Scientist: The site features a helical glutamate that hydrogen-bonds to two residues of the nanobody's CDR3 backbone. The target is a Clostridium transcriptional regulator with an XRE-family helix-turn-helix domain.

Target sequence: MSKLRQLRNHQGKTRKFVAKGLGVTPDHLSNIERGSTPLNLIQIKKLAQIYNVSFSEMAEIALITFERRELDD

Starting nanobody: QVQLVESGGGLVQAGGSLKVSCAASGRTVSDLSMAWFRQAPGKEREFVSGINRAGIIKYADSVKGRFTISRDNTKNTVSLQMDSLKPEDTAVYYCAASRRNLFFLRVIVLYDYWGQGTQVTVSS

The predicted pose of the binder on its target:
Amino acid sequence: MSKLRQLRNHQGKTRKFVAKGLGVTPDHLSNIERGSTPLNLIQIKKLAQIYNVSFSEMAEIALITFERRELDD
Amino acid sequence: QVQLVESGGGLVQAGGSLKVSCAASGRTVSDLSMAWFRQAPGKEREFVSGINRAGIIKYADSVKGRFTISRDNTKNTVSLQMDSLKPEDTAVYYCAASRRNLFFLRVIVLYDYWGQGTQVTVSS
Repeated sequence: MSKLRQLRNHQGKTRKFVAKGLGVTPDHLSNIERGSTPLNLIQIKKLAQIYNVSFSEMAEIALITFERRELDD
Repeated sequence: QVQLVESGGGLVQAGGSLKVSCAASGRTVSDLSMAWFRQAPGKEREFVSGINRAGIIKYADSVKGRFTISRDNTKNTVSLQMDSLKPEDTAVYYCAASRRNLFFLRVIVLYDYWGQGTQVTVSS
């Protein structure tokens, strides 16, 4: 489970709720959370507001989601 | 895989001191970002202190000046020395680790490996 999805689940938020706040479809959010579709800076700002974390913290979470290779199994 | 085992919890009177330790296996502690979180009954698990792979240390405001995190590469442990303990420090203390060099140590979802916890009880 990606760090973005873990954050959403940790805060008890639904895909529909977060997708609406981000202005994308729930399926598009699922692609973002898998790391298949990158986030831009505006989307990171919106997610930081939705999840009530700082922009910099949200950026680290997003970066880890897209850089999957840094996590060894 | 990384495995973490906490030890050193116990009962202590207010104003006293206690040291909790986290033994890591599977990876050298200097190659991990590690943190202590704590959870009191009925409360959310909260950040206490952490040290990243580069040796940058952070403390929660509520423990700054009273708690000291340290890393011992010989024993492969990370420890939390807790001085001037207060009843509000009563909690289960959890060791957490990430293989990444984390910039923001307080972000709980960034930690992939967790210990079972050790109880710290501070009596009045």

Colleague: That glutamate is E60. Numbering is sequential along each chain, so residues from 99 upward belong to the binder's CDR3 and lower ones here to the target. Every structure and outcome is computed, not measured.

Scientist: What about I to G at position 108? I108 rests against the target's H10.

Colleague: Predicted binding is weaker, and no reliable pose emerges. Glycine probably loses the packing and loosens the loop.

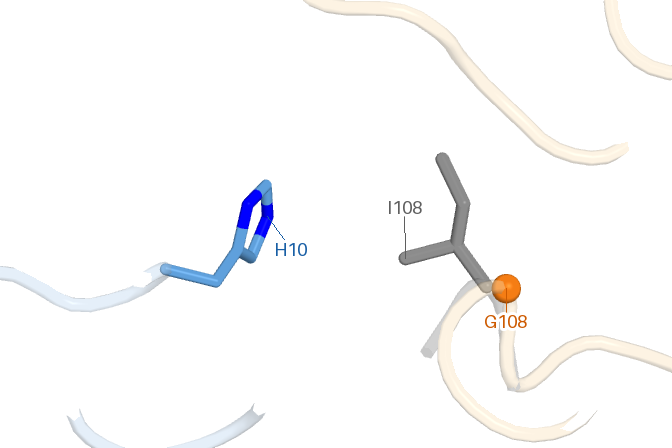
I to G at position 108 beside H10, with the old side chain gray, the new one orange and the target blue. In every panel, a dashed line is a polar contact in that particular model; the text follows the consensus of the predictions, so the two can differ.

Scientist: And V to N at position 109? V109 packs against Q6, L7 and H10, and its backbone hydrogen-bonds to K3.

Colleague: That is expected to hurt, and the binder's placement becomes uncertain. A polar amide may suit the spot beside L7 poorly.

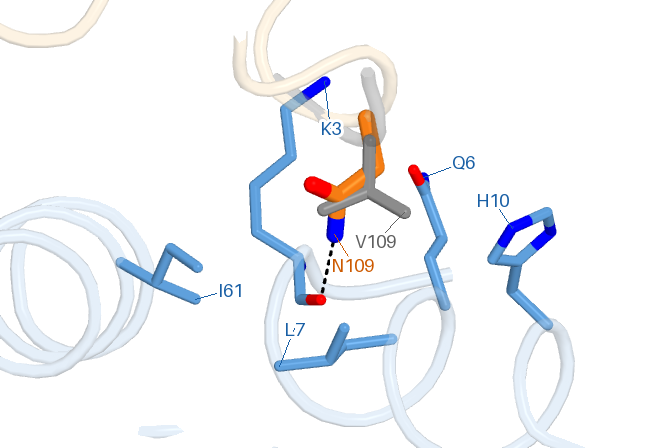
V to N at position 109, with K3, Q6, L7, H10 and I61.

Scientist: Take R to H at position 100 with Y to M at position 111. R100 touches I64, E70 and L71, while Y111 grazes K3.

Colleague: Predicted binding is about the same, so the baseline stays. H100 keeps only I64, M111 still grazes K3, and I108 loses H10.

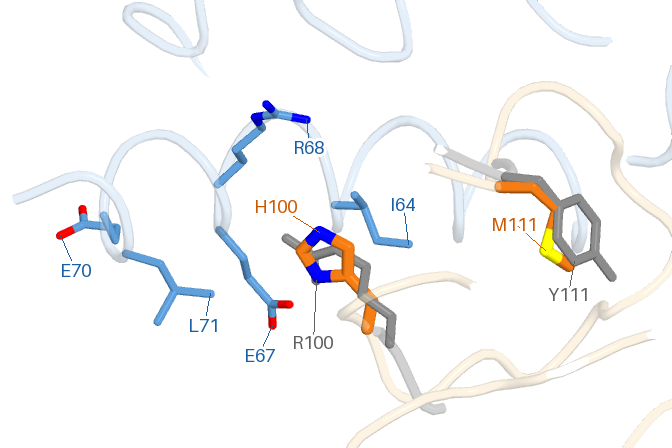
R to H at position 100 and Y to M at position 111, with I64, E67, R68, E70 and L71.

Scientist: What does R to A at position 100 do alone, from the same three contacts?

Colleague: It makes little predicted difference and is not kept. A100 just brushes I64, but the binder's D112 gains a salt bridge to R68, which may compensate.

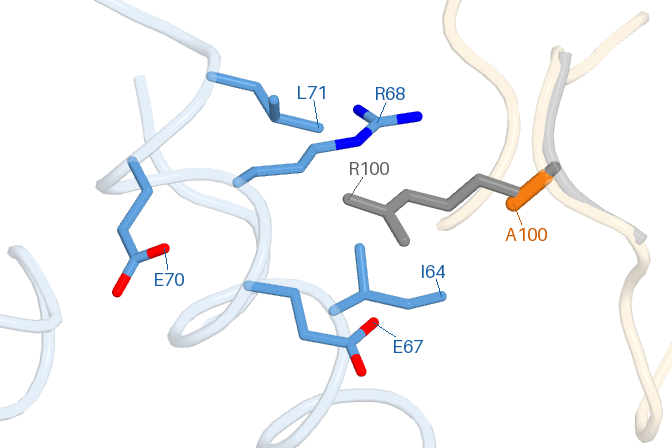
R to A at position 100, with I64, E67, R68, E70 and L71.

Scientist: How about V to I at position 109, in that spot against Q6, L7 and H10?

Colleague: It is predicted to weaken binding, with no dependable pose. Isoleucine adds just one carbon, so the space seems closely fitted to valine.

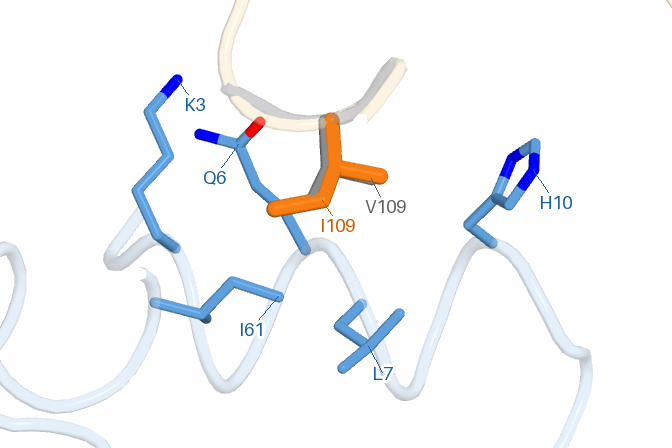
V to I at position 109, with K3, Q6, L7, H10 and I61.

Scientist: Consider F to S at position 104 with L to H at position 110. F104 lies against S56, E57 and E60, its backbone bonded to E60. L110 touches K3, E60, I61 and I64.

Colleague: This mutant is a predicted gain and becomes the baseline. S104 keeps the E57 contact and backbone bond, and adds a hydrogen bond to E60, while H110 touches only I61. A hydroxyl plausibly suits this acidic patch, though neither substitution is isolated.

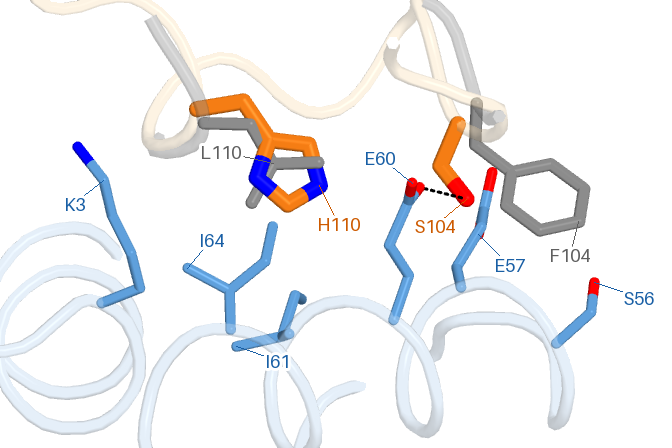
F to S at position 104 and L to H at position 110, with K3, S56, E57, E60, I61 and I64.

Scientist: What of L to Q at position 102 with R to Y at position 106? L102 skims E60 and I64, and R106 lies against E57.

Colleague: Predicted binding is much weaker, without a credible pose. Removing a positive charge beside E57 could matter, but so could the glutamine.

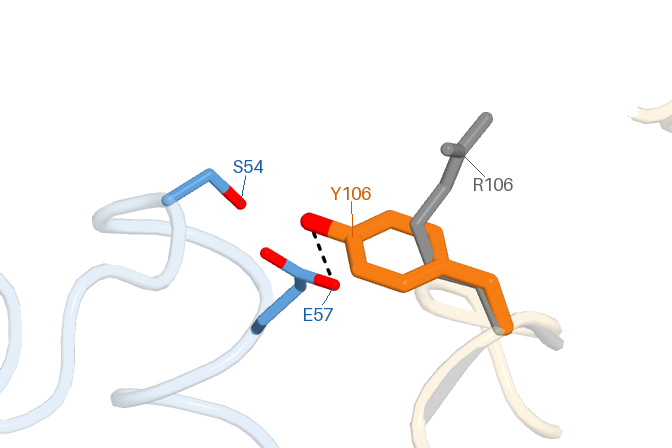
R to Y at position 106, with S54 and E57.

Scientist: Suppose R to A at position 100 joins S to N at position 104. R100 now touches I64 and forms a salt bridge with E67, while S104 bonds twice to E60.

Colleague: That is a large predicted loss, and the pose is unresolved. Asparagine may not reproduce serine's bonding. Alanine was tolerated earlier, but here it also removes the E67 bridge.

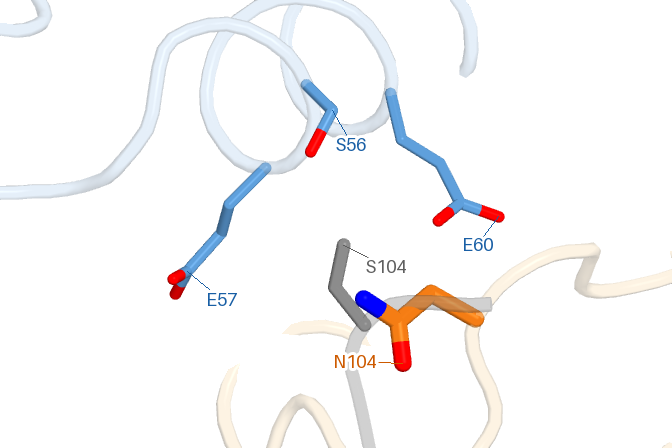
S to N at position 104, with S56, E57 and E60.

Scientist: And L to S at position 102, where leucine only skims E60 and I64?

Colleague: It is expected to hurt. S102 grazes only E60, V107 loses I61, and R100 gives up its E67 bridge and sits near the like-charged K3. Leucine may help shape the loop.

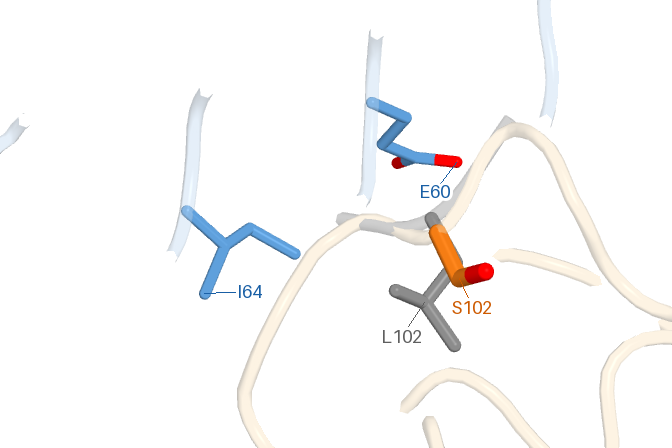
L to S at position 102, with E60 and I64.

Scientist: How does V to I at position 107 fare? V107 packs against E57 and I61.

Colleague: It is predicted to strengthen binding and is carried forward. I107 has the same partners, so its extra carbon perhaps fills the space better.

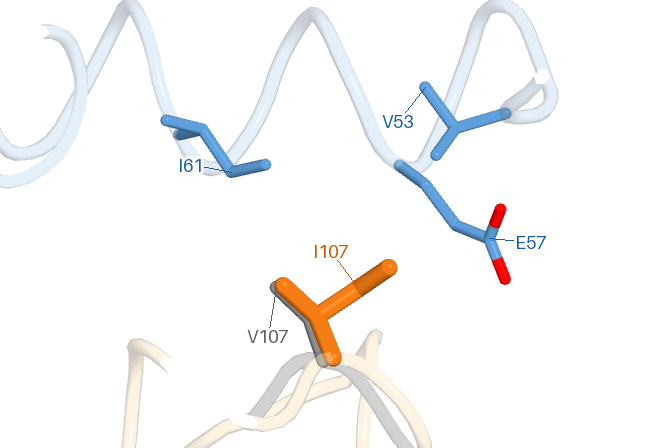
V to I at position 107, with V53, E57 and I61.

Scientist: What about R to S at position 106? R106 lies along E57 and forms a salt bridge with it.

Colleague: Predicted binding is weaker. S106 hardly reaches E57, likely lacking both the length and the charge to pair with it.

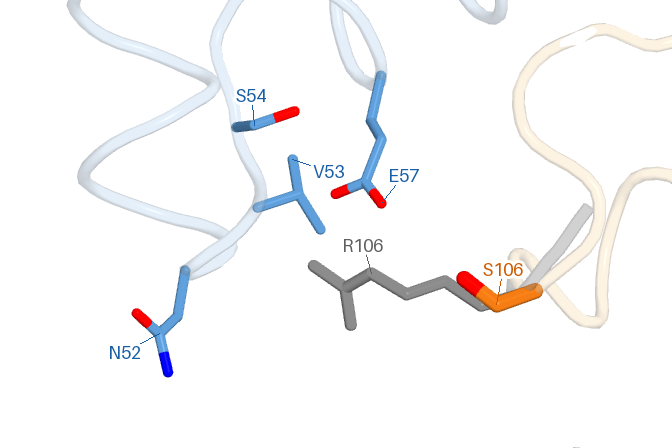
R to S at position 106, with N52, V53, S54 and E57.

Scientist: Take S to L at position 104 with I to V at position 107. S104 bonds to E60, and I107 touches E57 and I61.

Colleague: The pair is expected to hurt badly, leaving no trustworthy pose. Earlier baselines docked with V107, so suspicion falls on leucine, whose side chain cannot hydrogen-bond to E60.

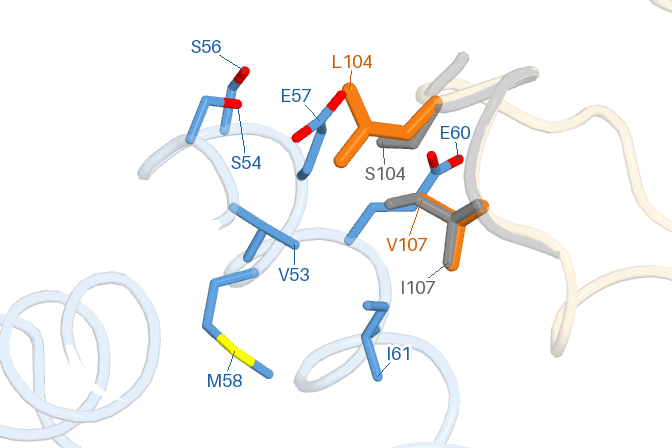
S to L at position 104 and I to V at position 107, laid onto the earlier pose, with V53, S54, S56, E57, M58, E60 and I61.

Scientist: And F to I at position 103 with V to M at position 109? F103 bonds to E60 through its backbone, and V109 still meets K3, Q6, L7 and H10.

Colleague: Predicted binding is far weaker, with no clear placement. Methionine may crowd valine's niche, though I103 could contribute.

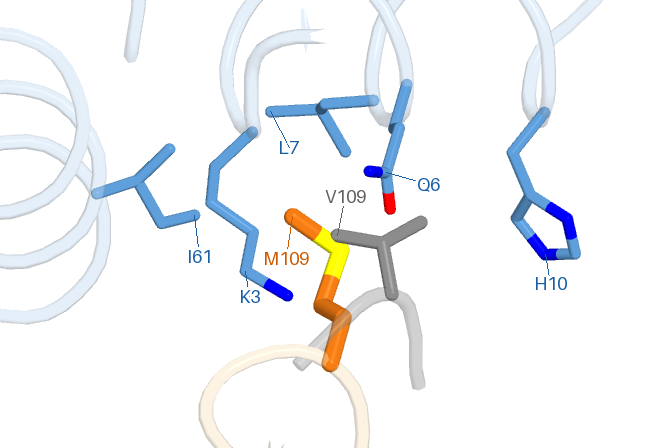
V to M at position 109, with K3, Q6, L7, H10 and I61.

Scientist: What about F to Y at position 103 with H to M at position 110? F103 has that backbone bond, and H110 touches I61.

Colleague: Together they give a predicted gain and form the new baseline. Y103 keeps the bond, and M110 reaches E60, I61 and I64, although I107 loses I61. Wider nonpolar packing may help, but tyrosine's share is unknown.

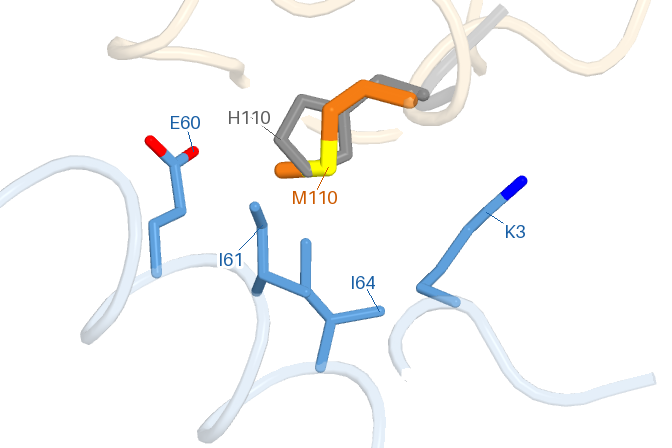
H to M at position 110, with K3, E60, I61 and I64.

Scientist: And M to L at position 110, where methionine spans E60, I61 and I64?

Colleague: Predicted binding is stronger, so leucine is kept. L110 touches K3 and I61, and I107 regains I61. Leucine may let the two side chains share that surface better.

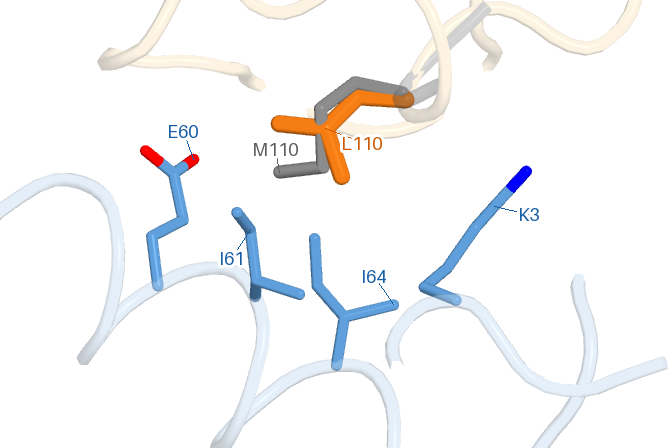
M to L at position 110, with K3, E60, I61 and I64.

Scientist: Consider S to N at position 104 with R to Y at position 106. S104 bonds to E60, and R106 pairs with E57.

Colleague: They are predicted to weaken binding sharply, and no convincing pose remains. Disturbing both glutamate contacts is a plausible cause, though the effects cannot be separated.

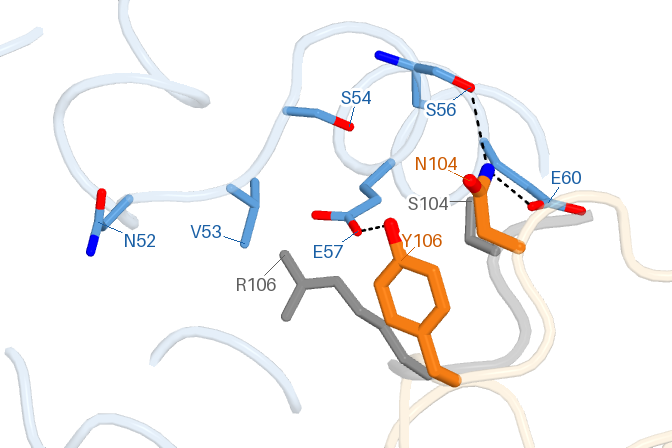
S to N at position 104 and R to Y at position 106, with N52, V53, S54, S56, E57 and E60.

Scientist: Which design is best overall?

Colleague: The baseline carrying Y103, S104 and I107, with L110 restored. Its predicted binding is much stronger than the starting design's, and the modelled interface is confident.

Final nanobody: QVQLVESGGGLVQAGGSLKVSCAASGRTVSDLSMAWFRQAPGKEREFVSGINRAGIIKYADSVKGRFTISRDNTKNTVSLQMDSLKPEDTAVYYCAASRRNLYSLRIIVLYDYWGQGTQVTVSS

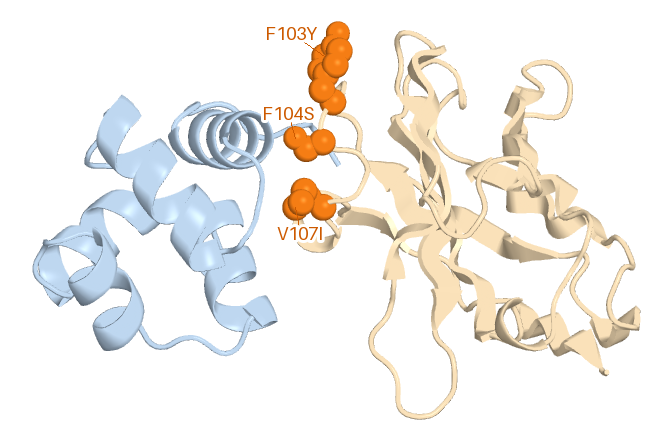
The final complex, with the target pale blue, the binder pale orange and side chains differing from the start as orange spheres.

Scientist: So what does this target want from a binder?

Colleague: The predictions favor polar partners for its glutamates: a small hydroxyl at 104 for E60, backbone bonds from 103 and 104, and arginine at 106 for E57. Alongside, they favor closely fitted nonpolar side chains: I107 and L110 on I61, I108 on H10, and V109 against Q6, L7 and H10. At the edges, D112 pairs with K3, R99 meets L71 and D72, and R100 pairs with E67, though position 100 was tolerant early on.

They argue against replacing V109, shrinking L102 or I108, or removing the charge at 106. Asparagine and leucine at 104 also look unfavorable, although both appear only alongside other substitutions.